# Editing a minibinder against a halobacterial VapC toxin

The target is a type II toxin-antitoxin system VapC family toxin from Halobacteria.

Target sequence: MNCLDSSYLIDYLEAHDGAKGWLESNEEQPLATTTVALYETYRGILWSGSSMTMDGVFETFNWAIVLPFDEAAAREAALIQRELRENGTPVGTPDVMIGAITRSVDSTVVTRDSDFDYIPNLSVENY

Starting binder: MSELREEALEFLEELLEDYDDEDQLDDVAERILEFIDEEADDPEEAKNYFDYFQKVIQILHKQAKDDGDEEFAEFYTDLVIALQRERKKKKRQ

Folding the sequences together gives this model.
Amino acid sequence: MNCLDSSYLIDYLEAHDGAKGWLESNEEQPLATTTVALYETYRGILWSGSSMTMDGVFETFNWAIVLPFDEAAAREAALIQRELRENGTPVGTPDVMIGAITRSVDSTVVTRDSDFDYIPNLSVENY
Amino acid sequence: MSELREEALEFLEELLEDYDDEDQLDDVAERILEFIDEEADDPEEAKNYFDYFQKVIQILHKQAKDDGDEEFAEFYTDLVIALQRERKKKKRQ
Repeated sequence: MNCLDSSYLIDYLEAHDGAKGWLESNEEQPLATTTVALYETYRGILWSGSSMTMDGVFETFNWAIVLPFDEAAAREAALIQRELRENGTPVGTPDVMIGAITRSVDSTVVTRDSDFDYIPNLSVENY
Repeated sequence: MSELREEALEFLEELLEDYDDEDQLDDVAERILEFIDEEADDPEEAKNYFDYFQKVIQILHKQAKDDGDEEFAEFYTDLVIALQRERKKKKRQ
């Protein structure tokens, strides 16, 4: 399953050709995003003074399964943080949470952010 | 690939007619994985069945959201998660 991170969501909303082309090539595959990626997207549109609304963002991605940060993801996030500490490769908490959700469901994160490459045992796809 | 998709869709439709309760999610996920184990001849075919089932459930999820049926939309989200996690458990053993 392909799990879209906040960088993808933002690029798609901005009509980025790479994000649109990726979706056109992958729409036959199972697609998801996370509540954390949505949170980061909502925060970005609220701070930017955009005319886009939170309801508009949610409706734009109504075709995707929205994965929650649940108890299994919380366990995975704790394991990821320990692994990153042991490797000396810190990653921002929202990206750890997105990676944890994605890893907890044995899936691929779709992103332009190279920080996900530091998360062990996580499949990463760029667009 | 259309014969594979038709058999899988028919199985899923019949299964979901009998099971629509959150208390039954693990049973539904287990039955889907058992169907895949019985029907697939190799690991690549098993992956194709699994990806198709996930895609069909995603379509059902979108239909439930379009209909304003939040209860079924949540059920389909939880089913997607249950399938992914149950498959992950089987890969370890």

All structures and binding outcomes here are computed, not measured.

## Trial 1: K55Q, R85L, R87A, K91E

Binder Lys55 contacts target Glu27 and Glu28, Arg85 engages target Asp70, Ser104 and Val105, and Arg87 and Lys91 form salt bridges with target Asp106. The variant ranks far lower, with no reliable binding pose. Removing positive charge opposite an acidic surface is a plausible cause.

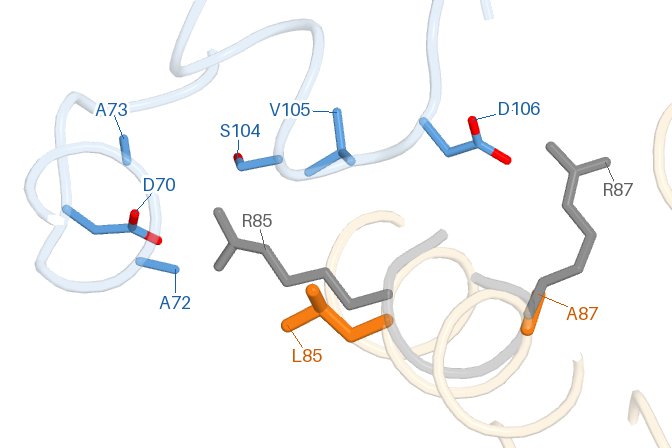
R85L and R87A near target Asp70, Ser104 and Asp106, with old side chains gray, new ones orange and target residues blue. In every panel, a dashed line is a polar contact in that particular model; the text counts only contacts that most of the models share.

## Trial 2: K55Y, K65M, D66Y, V80W

Lys55 meets target Glu27 and Glu28, Lys65 meets Phe58 and Asn62, Asp66 grazes Asn62, and Val80 rests on Met1 and Ile65. These edits are predicted to weaken binding greatly. Binder Trp80 additionally reaches target Leu67 and Val105, but both lysines' hydrogen bonds to the target backbone disappear, perhaps outweighing the added packing.

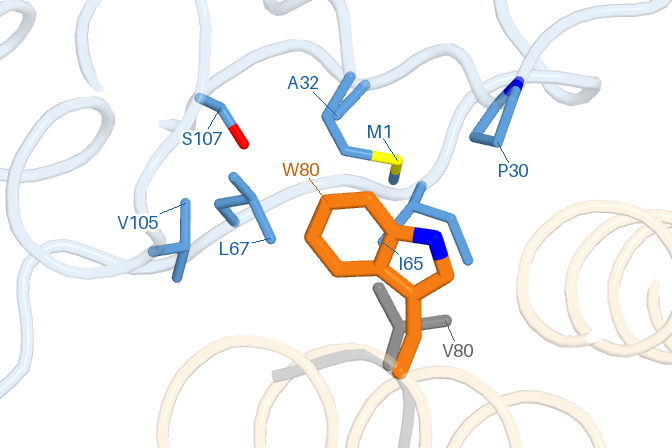
V80W beside target Met1, Ile65, Leu67 and Val105.

## Trial 3: K65R

Lys65, on binder helix 3, lies against target Phe58 and Asn62, hydrogen-bonding to the latter's backbone. The ranking hardly moves. Arginine loses that bond but preserves the packing and charge.

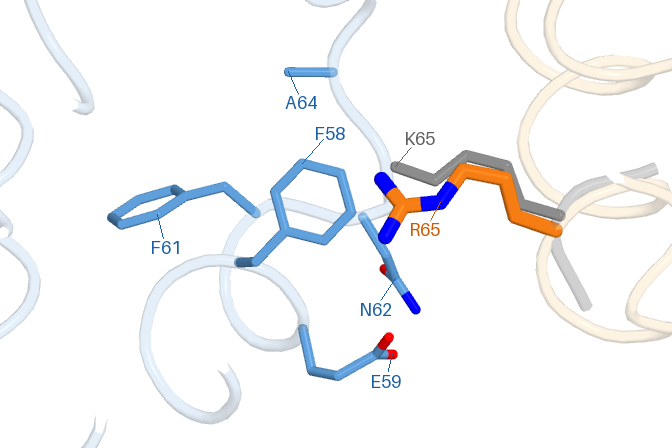
K65R beside target Phe58, Glu59 and Asn62.

## Trial 4: K55R, K65N, V80L, R85Y

The original residues touch target Glu27 and Glu28 (Lys55), Phe58 and Asn62 (Lys65), Met1 and Ile65 (Val80), and Asp70, Ser104 and Val105 (Arg85). This combination underperforms badly in silico, and its placement is uncertain. Losing Arg85 is one suspect, since tyrosine cannot form its salt bridge.

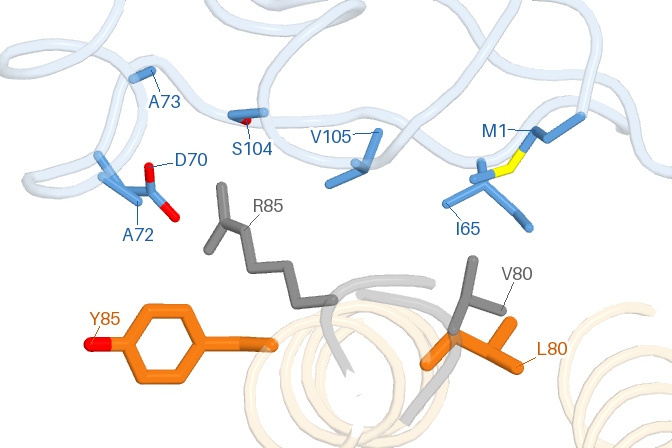
R85Y and V80L near target Ile65, Asp70 and Ser104.

## Trial 5: L4M

Leu4, on binder helix 1, has no lasting target contact. Predicted binding is essentially unchanged, and methionine likewise stays off the interface.

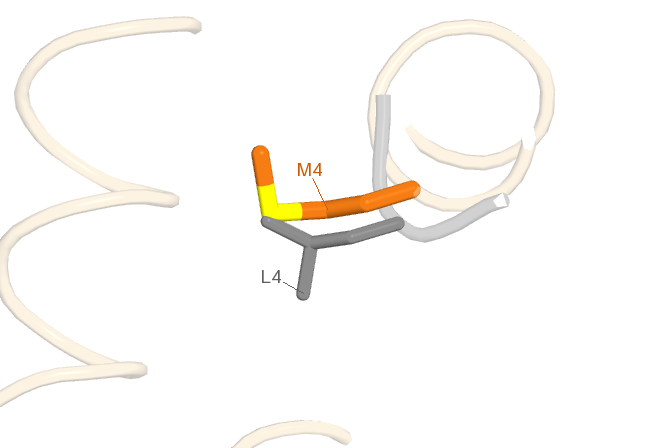
L4M, with no target residue close enough to show.

## Trial 6: Q84A

Gln84, on binder helix 4, sits against target Met1 and Val105. The edit is predicted to strengthen binding and joins the parent sequence. Alanine retains only the Val105 contact, while binder Lys55 gains a hydrogen bond to the backbone of target Gln29 and Gln58 shifts from target Pro30 toward Ile65. A smaller side chain may let the helices settle better.

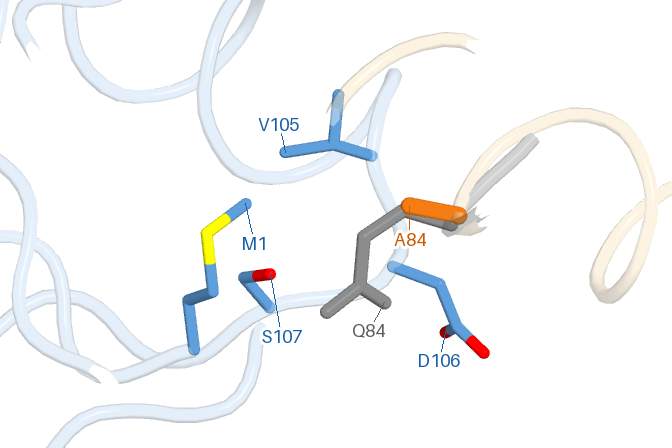
Q84A beside target Met1 and Val105.

## Trial 7: H61Y

Binder His61, on helix 3, leans on target Ile65. The variant ranks level with the parent sequence, which is retained. Tyrosine extends to target Ala64 and polar contacts form elsewhere, but binder Lys65 loses its hydrogen bond, possibly offsetting the gains.

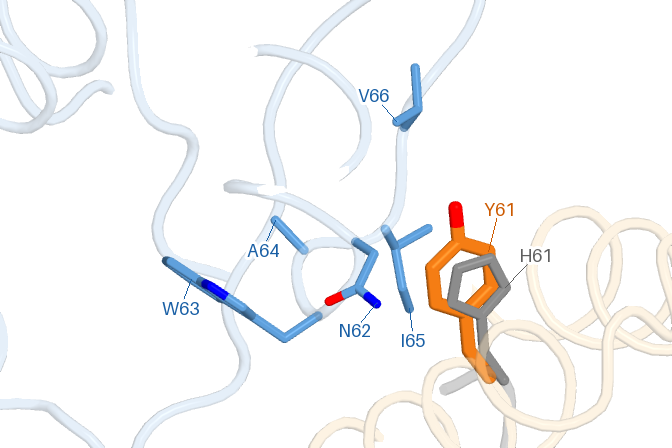
H61Y beside target Ala64 and Ile65.

## Trial 8: A84I

Binder Ala84 touches target Val105. The variant is expected to be a weaker binder. Isoleucine adds contact with target Met1, but neighboring binder Arg85 stops packing against Ser104 and Val105, suggesting that bulk here crowds the interface.

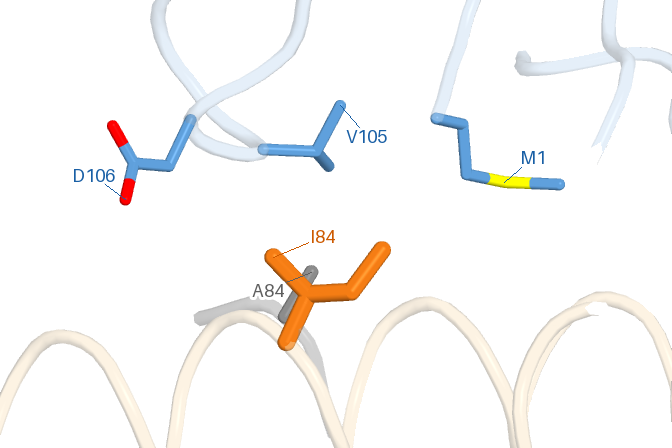
A84I beside target Met1 and Val105.

## Trial 9: V80M

Val80, on binder helix 4, covers target Met1 and Ile65. The change is neutral in silico. Methionine meets the same partners, so either hydrophobic side chain appears adequate.

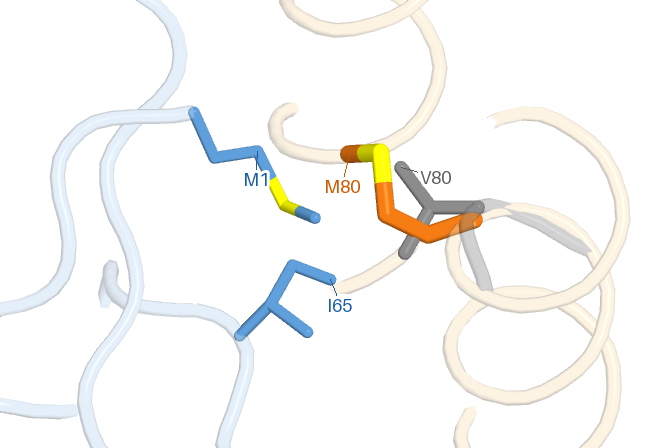
V80M beside target Met1 and Ile65.

## Trial 10: Q24E, Q54L, I81V, A82I

Binder Gln54 contacts target Met1 and Pro30, and Ile81 contacts Leu67 and Pro68; Gln24 and Ala82 have no stable target partners. The ranking stays about the same. Leu54 keeps both contacts, while the shorter Val81 only brushes the target, a loosening apparently tolerated here.

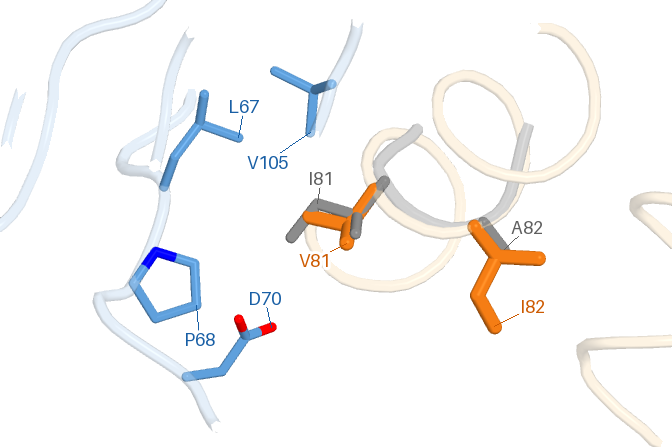
I81V and A82I near target Leu67, Pro68 and Val105.

## Trial 11: K47Q, Q54L, V80A, R85Y

Binder Lys47 is off the interface, Gln54 touches target Met1 and Pro30, Val80 touches Met1 and Ile65, and Arg85 bridges to Asp70. A much weaker binder is expected. Tyr85 hydrogen-bonds to target Asp70 but loses the salt bridge and the hydrogen bonds to Ser104, and Ala80 scarcely reaches its partners. Either loss could contribute.

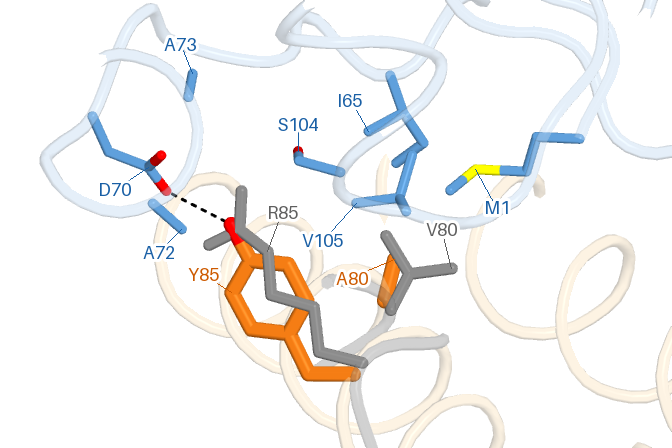
R85Y and V80A near target Ile65, Asp70 and Ser104.

## Trial 12: Q54L

Gln54, on binder helix 3, packs against target Met1 and Pro30. No appreciable change in binding is predicted. Leucine keeps only Pro30, suggesting the Met1 contact is dispensable.

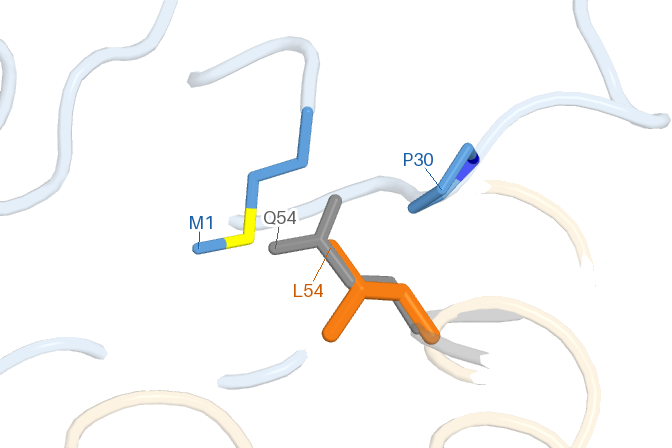
Q54L beside target Met1 and Pro30.

## Trial 13: K55I, I81V, R85F, K91M

Lys55 engages the target's Glu27–Gln29 loop, Ile81 meets Leu67 and Pro68, and Arg85 and Lys91 pair with Asp70 and Asp106, respectively. The variant ranks far lower and finds no convincing pose. Hydrophobic replacements cannot supply the charged residues' hydrogen bonds and salt bridges, which probably explains the drop.

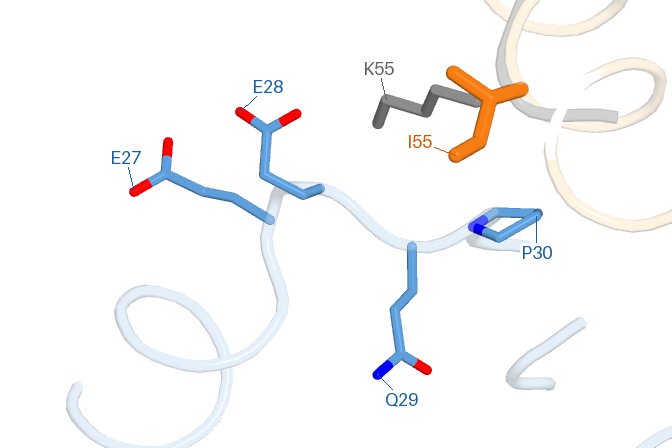
K55I beside target Glu27, Glu28 and Gln29.

## Trial 14: Q58H, K62R, K65R, I81V

Binder Gln58 hydrogen-bonds to the backbone of target Leu31 and Trp63. Lys62 rests on target Trp63, Lys65 on Phe58 and Asn62, and Ile81 on Leu67 and Pro68. Together the edits underperform in silico. His58 makes neither hydrogen bond, and binder Lys55 loses hold of its target loop. Since K65R and I81V were tolerated earlier, Q58H is a likely contributor, though it is not isolated.

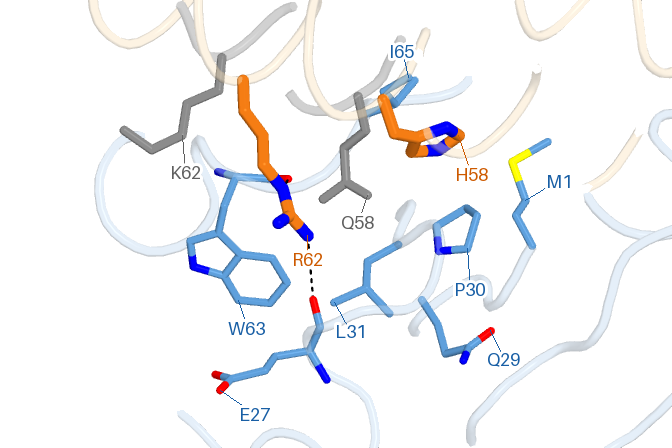
Q58H and K62R near target Pro30, Leu31 and Trp63.

## Trial 15: D51L, H61Y, K65R, E71A

Binder Asp51 skims target Gln29 and Pro30, His61 touches Ile65, Lys65 touches Phe58 and Asn62, and Glu71 has no steady partner. The variant ranks higher and becomes the parent sequence. Leu51 packs against target Pro30, Tyr61 spans Ala64 and Ile65, and Arg65 bonds to the Phe58 backbone and forms a salt bridge with Glu59. Binder Asp66 also hydrogen-bonds to target Asn62.

H61Y and K65R were each neutral alone, so the gain may come from their combination, the new hydrophobic contact, or removing acidic residues from a binder facing an acidic target.

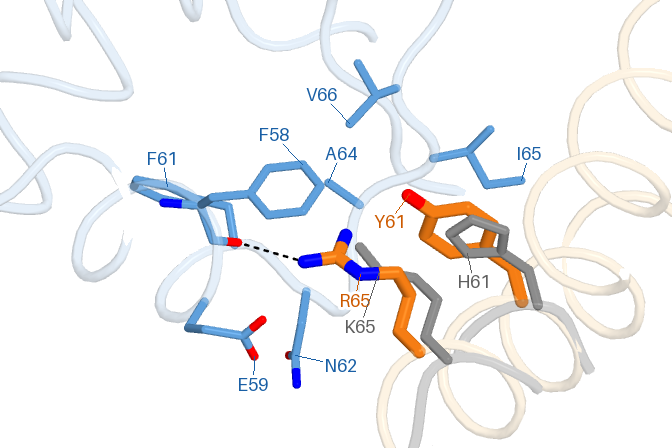
K65R and H61Y near target Phe58, Glu59, Ala64 and Ile65.

## Trial 16: R5M, R65K, T77V, K91R

Binder Arg5 lacks a lasting target contact, Arg65 engages target Phe58, Glu59 and Asn62, Thr77 touches Ile65, and Lys91 pairs with Asp106. The result is comparable to the parent sequence. Val77 and Arg91 preserve their contacts, while Lys65 keeps only target Phe58, so the Glu59 salt bridge seems nonessential.

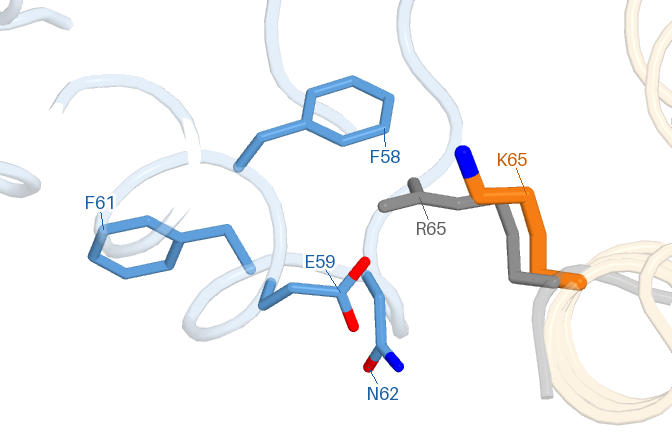
R65K beside target Phe58, Glu59 and Asn62.

## Trial 17: L9K, Q54L, R65K, I81T

Binder Leu9 is away from the interface. Gln54 meets target Met1 and Pro30, Arg65 meets Phe58, Glu59 and Asn62, and Ile81 meets Leu67, Pro68 and Val105. Weaker binding is predicted. Leu54 and Lys65 shed contacts, but both were tolerated before. Likelier causes are polar Thr81, which hardly reaches its hydrophobic patch, or Lys9 disturbing the binder's fold.

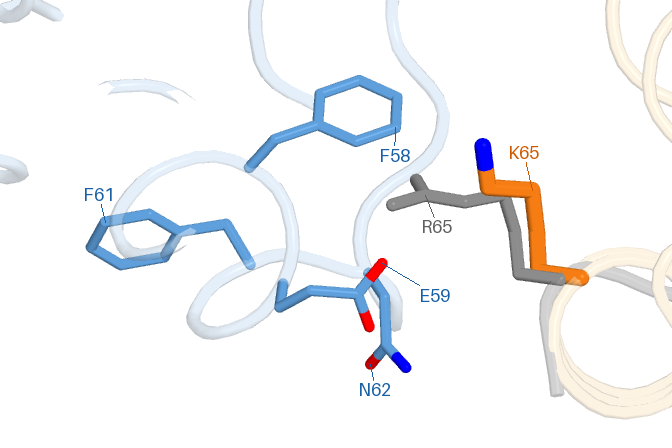
R65K near target Phe58, Glu59 and Asn62.

## Trial 18: Q54L

In the current parent sequence, Gln54 still touches target Met1 and Pro30. The edit leaves the ranking about where it was. Leucine again contacts only Pro30, and binder Ile81 slips off target Val105, apparently at little cost.

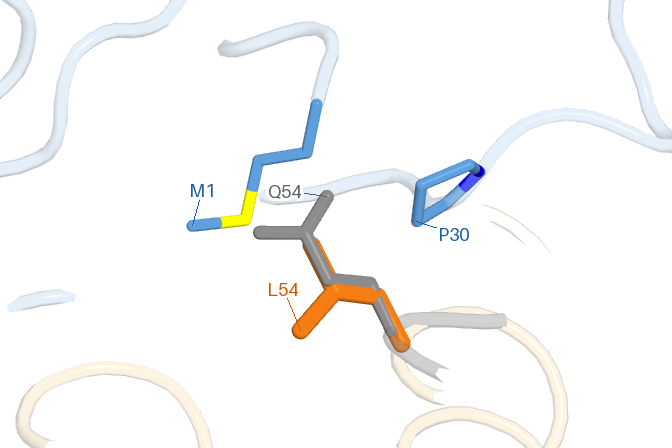
Q54L near target Met1 and Pro30.

## Trial 19: K62E, R65E, A84K, R87L

Binder Lys62 lies on target Trp63, Arg65 bridges to Glu59, Ala84 touches Val105, and Arg87 grazes Asp106. The variant underperforms severely in silico, with no dependable pose. The new glutamates may be repelled by the acidic target, and lysine may be too large at position 84.

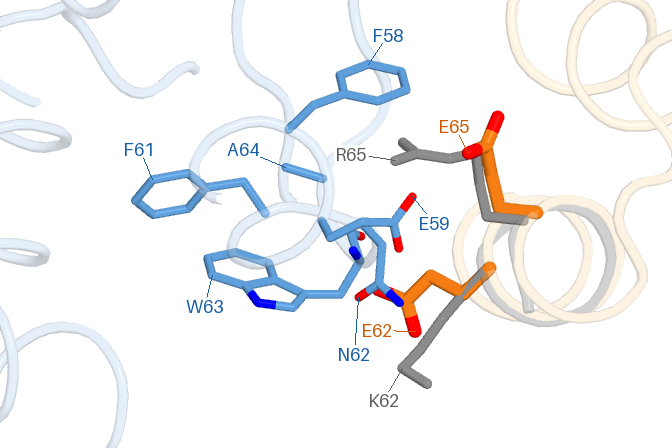
K62E and R65E, overlaid on the parent's pose, near target Glu59, Asn62 and Trp63.

## The final design

The best design comes from trial 15 and carries D51L, H61Y, K65R, E71A and Q84A. It ranks far higher than the start, with a confidently predicted interface.

Final binder: MSELREEALEFLEELLEDYDDEDQLDDVAERILEFIDEEADDPEEAKNYFLYFQKVIQILYKQARDDGDEAFAEFYTDLVIALARERKKKKRQ

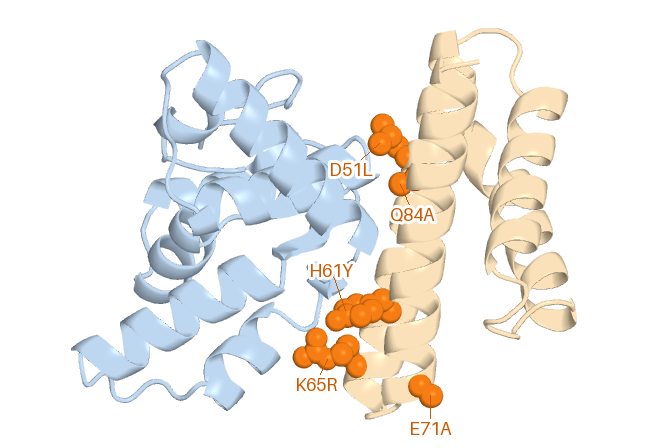
The final complex, with the target pale blue, the binder pale orange and side chains that differ from the start as orange spheres.

## What this target wants

The predictions favor positive charge and hydrogen bonding along binder helices 3 and 4. Arg85 engages target Asp70 and Ser104, and every variant replacing it ranks far lower, though always alongside other edits. Lys88 (never edited) pairs with target Glu76, and lysine or arginine at 91 with Asp106. Lys55 and Gln58 hydrogen-bond to the target backbone, while long basic side chains at 62 and 65 lie against target Trp63 and Phe58.

Hydrophobic packing completes the modelled interface: binder Leu51 on target Pro30, Tyr61 on Ala64 and Ile65, valine or methionine at 80 on Met1 and Ile65, and Ile81 on Leu67, Pro68 and Val105. Alanine at 84, the only gain traced to a single edit, argues for a small side chain there. Position 54 accepts glutamine or leucine.

The predictions disfavor bulk at 84 and, less certainly, a polar residue at 81, loss of Gln58's hydrogen bonds, and acidic or hydrophobic replacements for the interface's basic residues.